# Changing a minibinder against a Bradyrhizobium lipoprotein

The target is the ABC-type transport auxiliary lipoprotein component domain-containing protein from an unclassified Bradyrhizobium.

Target sequence: MRHDLLIDLRRFEIVLGTQPRAIISFSAKIVDQNGQVKVAKILDDSEEMTSLTPPEAAAAFDRAFGALARELVMWVAATD

Starting binder: DIDLKPLSNQAKGDNSVVRVEVVRSDDGKLYIKATYNGKEKIREIPKDDSVEYLLEAFELLGEVLGVEDDKEFKKSKKNLKSILDAAYDLLQ

Modelled complex:
């Protein structure tokens, strides 16, 4: 059975505060061949960094995306 | 001169200093826009391919940060692609 995965970006940013924080949020929807949404999930992660430099920013986003991509795989695998 | 508008589901936090967002032009085309420290990078995306879309966003982030040629960043992008491809393949 074939399904599609629809992704909508919700947040992809670094915000300042006590520590800089990288924030990633997206929604994922699994849809069937008729276009009906079977299940949906919002995936969020935030990662603190010591200071805002380009290498640390990239590393923080890498940690965030890595966590969310792995969570997405587990969620997709468990949904069927 | 094209006005670019974020998609309705995107949010902006207070004191946001690095951003990657999907935007739409008046002619209906979609773009990824990355901003850092006054620097902007913009790239047209042809369609909502979920793997390509997220990978394009991550790639453009690297460009606006100036780390796109770093070995660690290239490895991160490759790993992200592999994981996202695995998610998509499970649905086929």
């Amino acid at each position: 059975m074939r399904h599609d995965l629809l992704i909508d970006l919700r947040r992809f940013e670094i915000v300042l505060g006590t520590q800089p924080r990288a924030i990633i949020s997206f929604s994922a929807k699994i849809v069937d061949q008729n276009g009906q949404v079977k299940v949906a999930k919002i995936l969020d992660d935030s990662e603190e960094m010591t200071s805002l430099t380009p290498p640390e920013a990239a590393a923080a986003f890498d940690r965030a995306f890595g966590a969310l991509a792995r969570e997405l795989v587990m969620w997709v695998a468990a949904t069927d | 001169d094209i006005d670019l508008k974020p998609l309705s589901n995107q949010a902006k936090g207070d004191n946001s200093v690095v951003r990657v967002e999907v935007v739409r032009s008046d002619d209906g085309k979609l773009y990824i826009k990355a901003t850092y420290n006054g620097k902007e990078k913009i790239r047209e995306i042809p369609k909502d391919d979920s793997v390509e879309y997220l990978l394009e966003a991550f790639e453009l982030l690297g460009e606006v940060l100036g780390v796109e040629d770093d070995k660690e960043f290239k490895k991160s992008k490759k790993n992200l692609k592999s994981i996202l491809d695995a998610a998509y393949d499970l649905l086929q």

Every structure and binding outcome here is predicted by modeling rather than measured.

## Step 1: I to F at position 83

Does this change to the binder improve binding?

Prediction: No, binding is neither better nor worse. Like isoleucine, phenylalanine rests against target A69 and R70, so the larger ring appears to add little. The starting design remains the baseline.

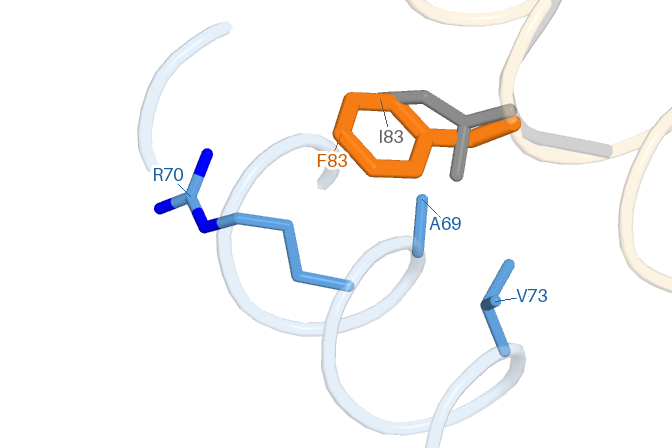
I to F at position 83, with the old side chain gray, the new one orange, and target A69, R70 and V73 blue. In every panel, a dashed line is a polar contact in that particular model; a bond that most other predictions lack is treated as absent in the text.

## Step 2: V to W at position 20, A to E at 57, V to L at 67, A to V at 87

Is a colleague right that this variant binds more poorly than the baseline?

Prediction: Yes, far more poorly. In the baseline, binder V20 and A57 meet target F12, V67 meets target P54, and A87 meets target L72 and V73. The variant cannot be placed reliably, so crowding or buried charge is only a possible explanation.

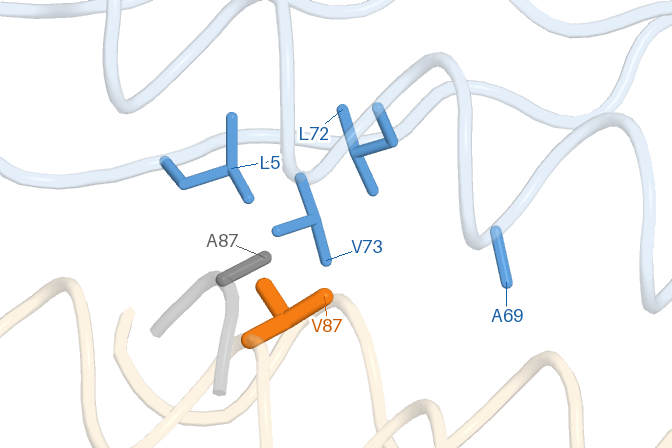
A to V at position 87, beside target L5, A69, L72 and V73.

## Step 3: I to E at position 83

What does this change do to the interaction?

Prediction: It tightens it. Binder E83 still touches target A69 but no longer lies against R70, while binder L54 gains contact with target F26. An acid may suit the surroundings of the positively charged R70. This variant becomes the baseline.

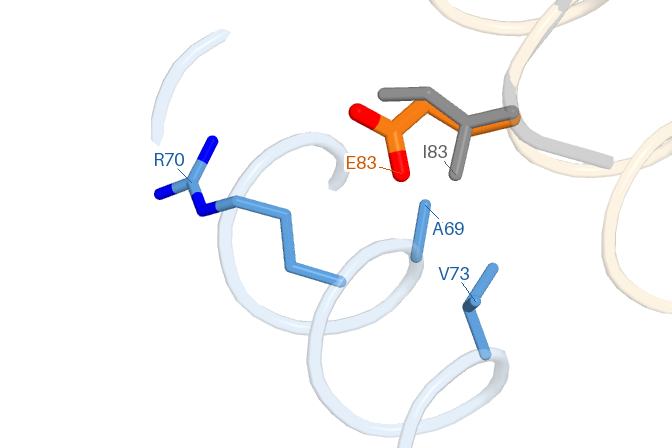
I to E at position 83, beside target A69, R70 and V73.

## Step 4: N to P at position 9, V to K at 17, V to G at 67, F to L at 73

How do these changes affect binding?

Prediction: They impair it severely. Binder K17 keeps valine's backbone hydrogen bond to target I14 but loses the packing there, and binder G67 hardly reaches target P54. The binder loop at A11 and G13 also releases target R10, R11 and E13, perhaps because proline reshapes it.

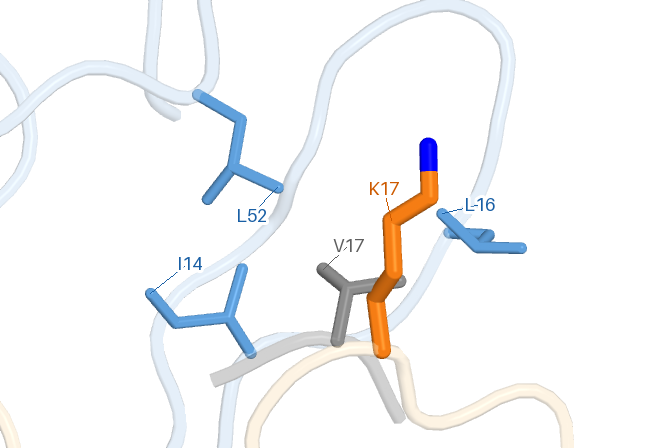
V to K at position 17, beside target I14, L16 and L52.

## Step 5: Q to K at position 10, A to P at 57, F to Y at 73, L to R at 90

True or false: these changes boost affinity?

Prediction: False; affinity drops sharply. Binder R90 adds a salt bridge to target D80, but the binder loop again loses contacts with target R10, R11 and E13. Binder P57 still meets target F12, although proline may strain the binder's first helix.

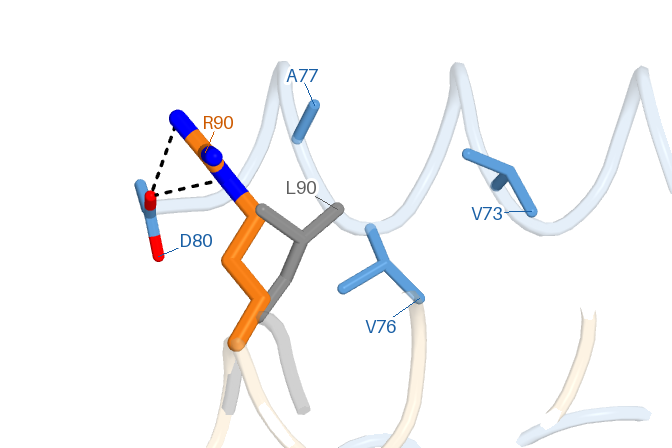
L to R at position 90, beside target V73, V76, A77 and D80.

## Step 6: N to G at position 9, Q to V at 10, K to V at 12, A to I at 86

Is this variant an improvement?

Prediction: No, binding is about level. Binder I86 reaches target V73, which alanine only grazed, while binder A11 and V18 lose packing against target R11 and F61, respectively. Gains and losses may cancel, and the baseline stays.

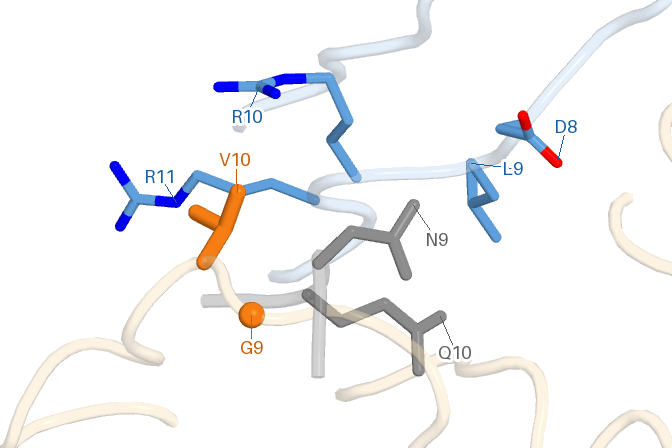
Q to V at position 10 and N to G at 9, beside target D8, L9, R10 and R11.

## Step 7: Q to R at position 10, Y to R at 53, L to Q at 65, A to G at 87

Does this variant bind more weakly, as a colleague suspects?

Prediction: Yes, much more weakly. In the baseline, binder Y53 covers target I7, L65 covers target P54, A57 and A58, and A87 fits against target L72 and V73. No dependable structure emerges for the variant, but polar side chains and a helix-loosening glycine plausibly undermine these nonpolar contacts.

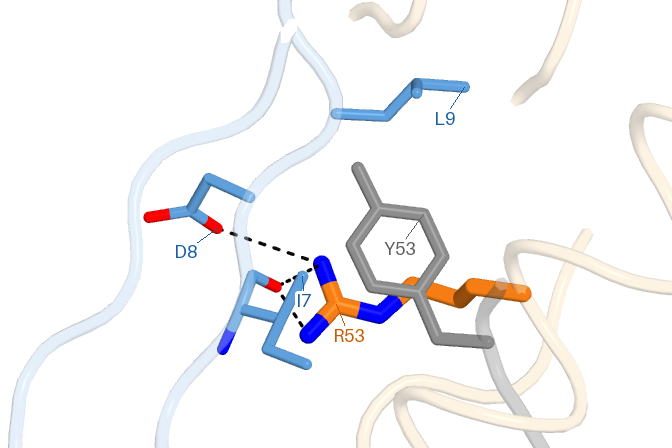
Y to R at position 53, beside target I7, D8 and L9.

## Step 8: S to A at position 16

What happens to the interaction?

Prediction: Nothing notable; it holds. Alanine trades serine's hydrogen bond to target E13 for simple packing. Binder G13 and N15 also lose backbone hydrogen bonds, suggesting that this loop has some slack. The baseline keeps serine.

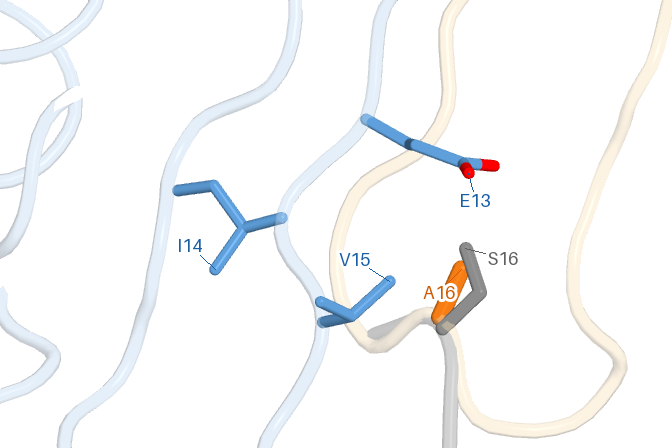
S to A at position 16, beside target E13, I14 and V15.

## Step 9: V to A at position 17, S to T at 50, Y to K at 53, A to E at 57

What do these changes do to binding?

Prediction: They greatly impair it. The variant has no trustworthy bound structure, so any reason is inferred from the baseline. Alanine would trim binder V17's contact with target I14, L16 and L52, while the new charges would face hydrophobic target I7 and F12.

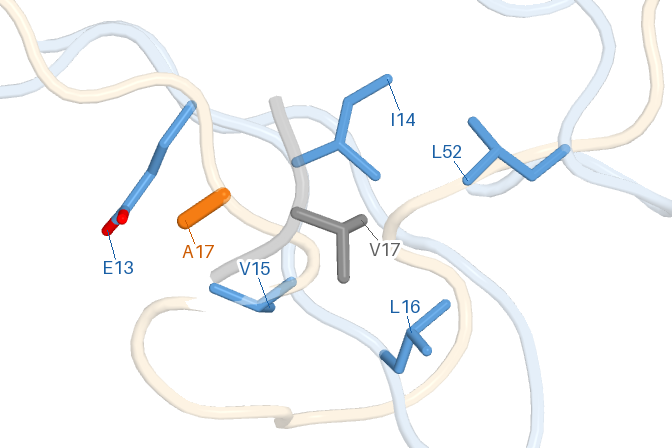
V to A at position 17, overlaid on the baseline's pose beside target I14, L16 and L52.

## Step 10: A to E at position 11, G to S at 13, V to A at 22, S to A at 76

True or false: this set raises affinity?

Prediction: False; affinity stays level. Binder E11 gains salt bridges to target R10 and R11, and binder S13 adds hydrogen bonds to target R11 and E13. Possibly offsetting this, binder A22 nearly loses target L9, and binder A76 lacks serine's hydrogen bond to target D62. None is kept.

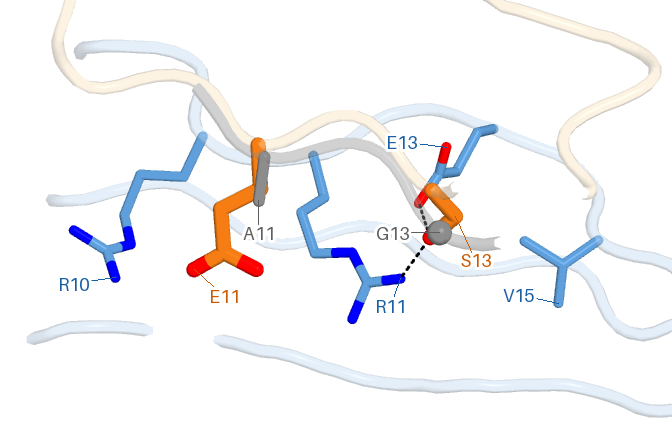
A to E at position 11 and G to S at 13, beside target R10, R11 and E13.

## Step 11: D to N at position 3

Does this change improve binding?

Prediction: No, binding is much the same. Neither side chain makes lasting contact with the target, which probably explains why removing the charge matters little. The baseline stands.

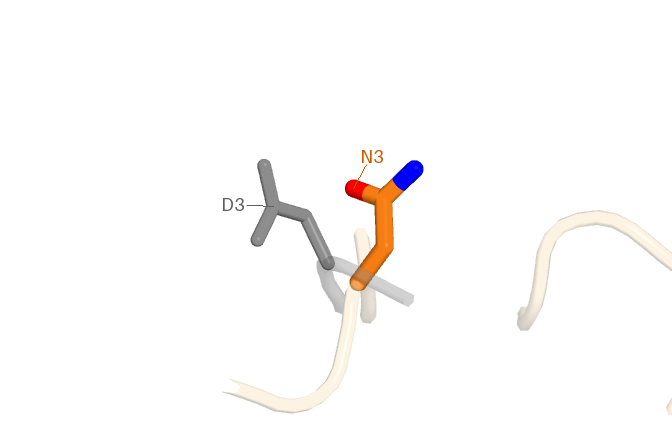
D to N at position 3, with no target residue close enough to draw.

## Step 12: Q to T at position 10, G to S at 13, Y to V at 53, L to R at 80

Is a colleague right to expect poorer binding here?

Prediction: No, the variant binds more strongly. Binder R80 keeps leucine's contact with target F65, reaches G66 and forms a salt bridge with D62, despite the like charge of target R70 nearby. Arginine's long stem and charged tip seem suited to this mixed surface.

Binder V53 rests on target L9, whereas tyrosine touched target I7 and bonded to the L9 backbone. Binder L54 and L55 now meet target F65, while binder T10 and S13 only brush the target. No single change can take the credit, and all four enter the baseline.

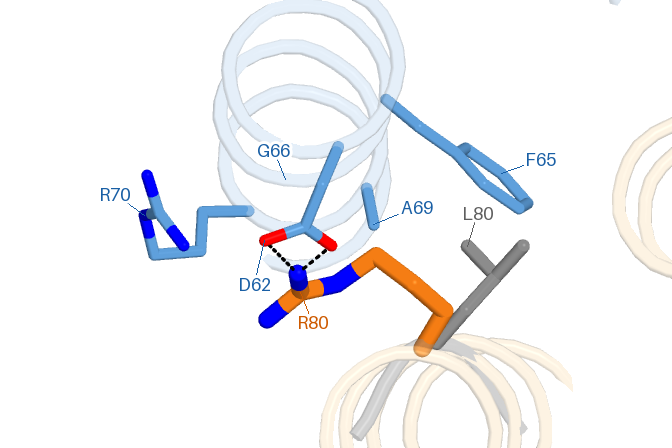
L to R at position 80, beside target D62, F65, G66 and R70.

## Step 13: T to V at position 10

What does this swap do to the interaction?

Prediction: Nothing of note. Threonine skims target L9 and R10, and valine skims only R10, so the hydroxyl seems unimportant. Threonine stays.

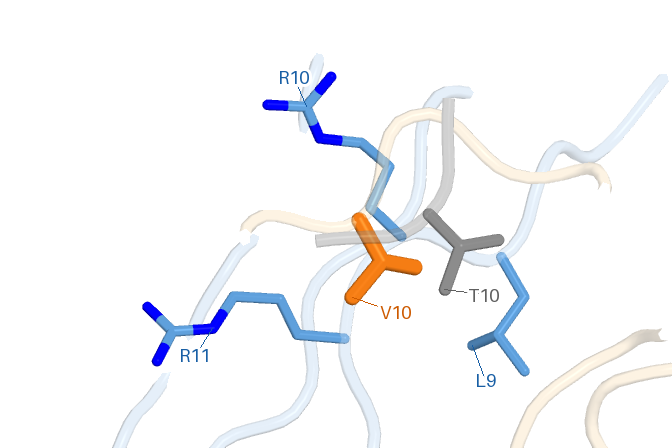
T to V at position 10, beside target L9, R10 and R11.

## Step 14: D to R at position 49, L to Y at 65, E to D at 83, L to I at 84

How does binding respond?

Prediction: It is badly impaired. Binder R49 gains a salt bridge to target D8 but approaches the like-charged target K29. The shorter binder D83 lacks the salt bridge to target R70 that E83 makes in the current baseline. Binder Y65 exchanges target A58 for I14, and binder I84 loses target A69. Any of these shifts could contribute.

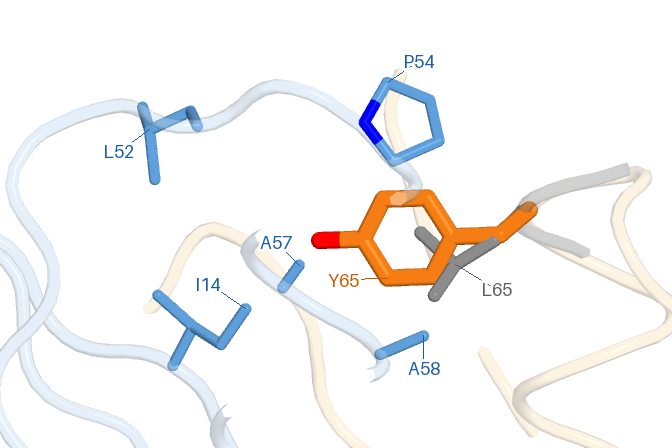
L to Y at position 65, beside target I14, P54, A57 and A58.

## Step 15: A to E at position 11

True or false: this change alone boosts affinity?

Prediction: False; affinity holds steady. Glutamate keeps alanine's backbone hydrogen bond to target R10 and adds salt bridges to R10 and R11. Such pairs may barely repay the cost of shedding water. The baseline keeps alanine.

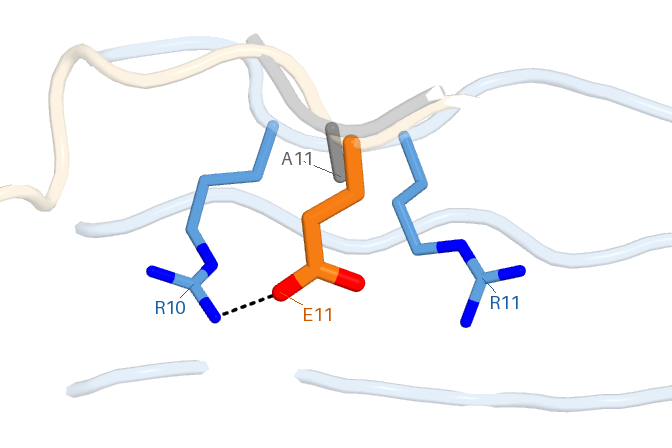
A to E at position 11, beside target R10 and R11.

## Step 16: T to V at position 10, S to A at 16, D to Y at 49, L to A at 61

Does this variant improve on the baseline?

Prediction: No, binding is comparable. Binder A16 and Y49 lose hydrogen bonds to target E13 and I7, respectively, and binder A61 keeps target F61 but loses F12. New packing, including binder V10 against target R10 and R11, may compensate. The baseline is unchanged.

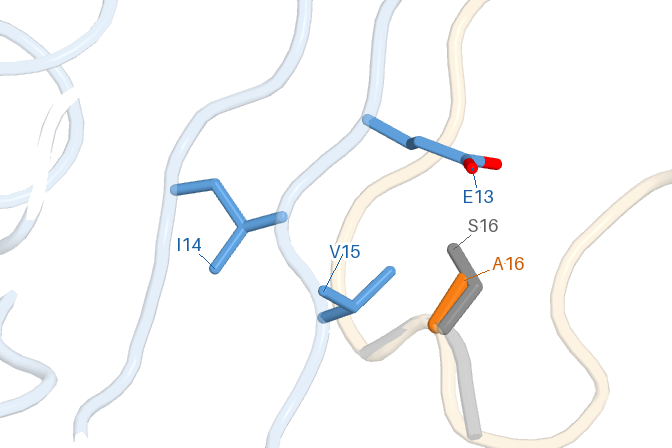
S to A at position 16, beside target E13, I14 and V15.

## The final design

The best design, predicted to bind more strongly than the start, combines steps 3 and 12: Q to T at position 10, G to S at 13, Y to V at 53, L to R at 80 and I to E at 83.

Final binder: DIDLKPLSNTAKSDNSVVRVEVVRSDDGKLYIKATYNGKEKIREIPKDDSVEVLLEAFELLGEVLGVEDDKEFKKSKKNRKSELDAAYDLLQ

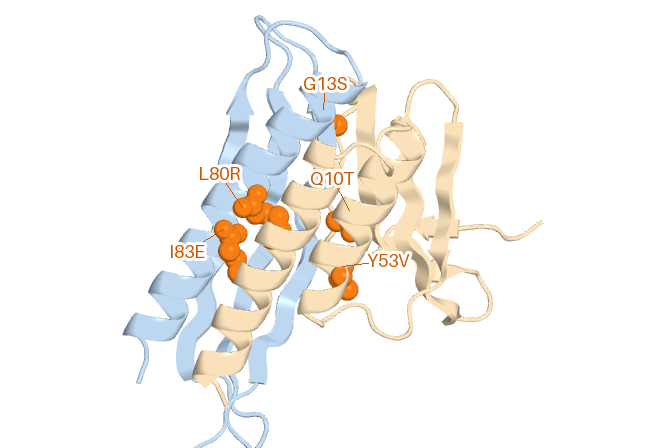
The final complex, with the target pale blue, the binder pale orange and side chains that differ from the start as orange spheres.

## What this target wants from a binder

The predictions favor a binder strand whose V17, V18 and V20 pair with the target backbone at I14 and F12 and cover those side chains. They also favor nonpolar helix faces: binder V53, L54, A57 and F58 against the target patch of I7, L9, F12 and F65; binder L65 near target P54; and binder A87, L90 and L91 around target V73 and V76.

Charge is favored in particular places. Glutamate at binder position 83, near target R70, is the only change predicted to help on its own. Arginine at 80, near target D62, belongs to a favorable combination. Extra salt bridges from binder position 11 bring no predicted gain, and positions 3, 10 and 16 tolerate modest swaps.

The predictions argue against charge at binder positions 17, 53 and 57, proline at 9 or 57, extra bulk at 20, and replacing L65 or A87. These cautions are tentative, because each comes from variants with several changes at once.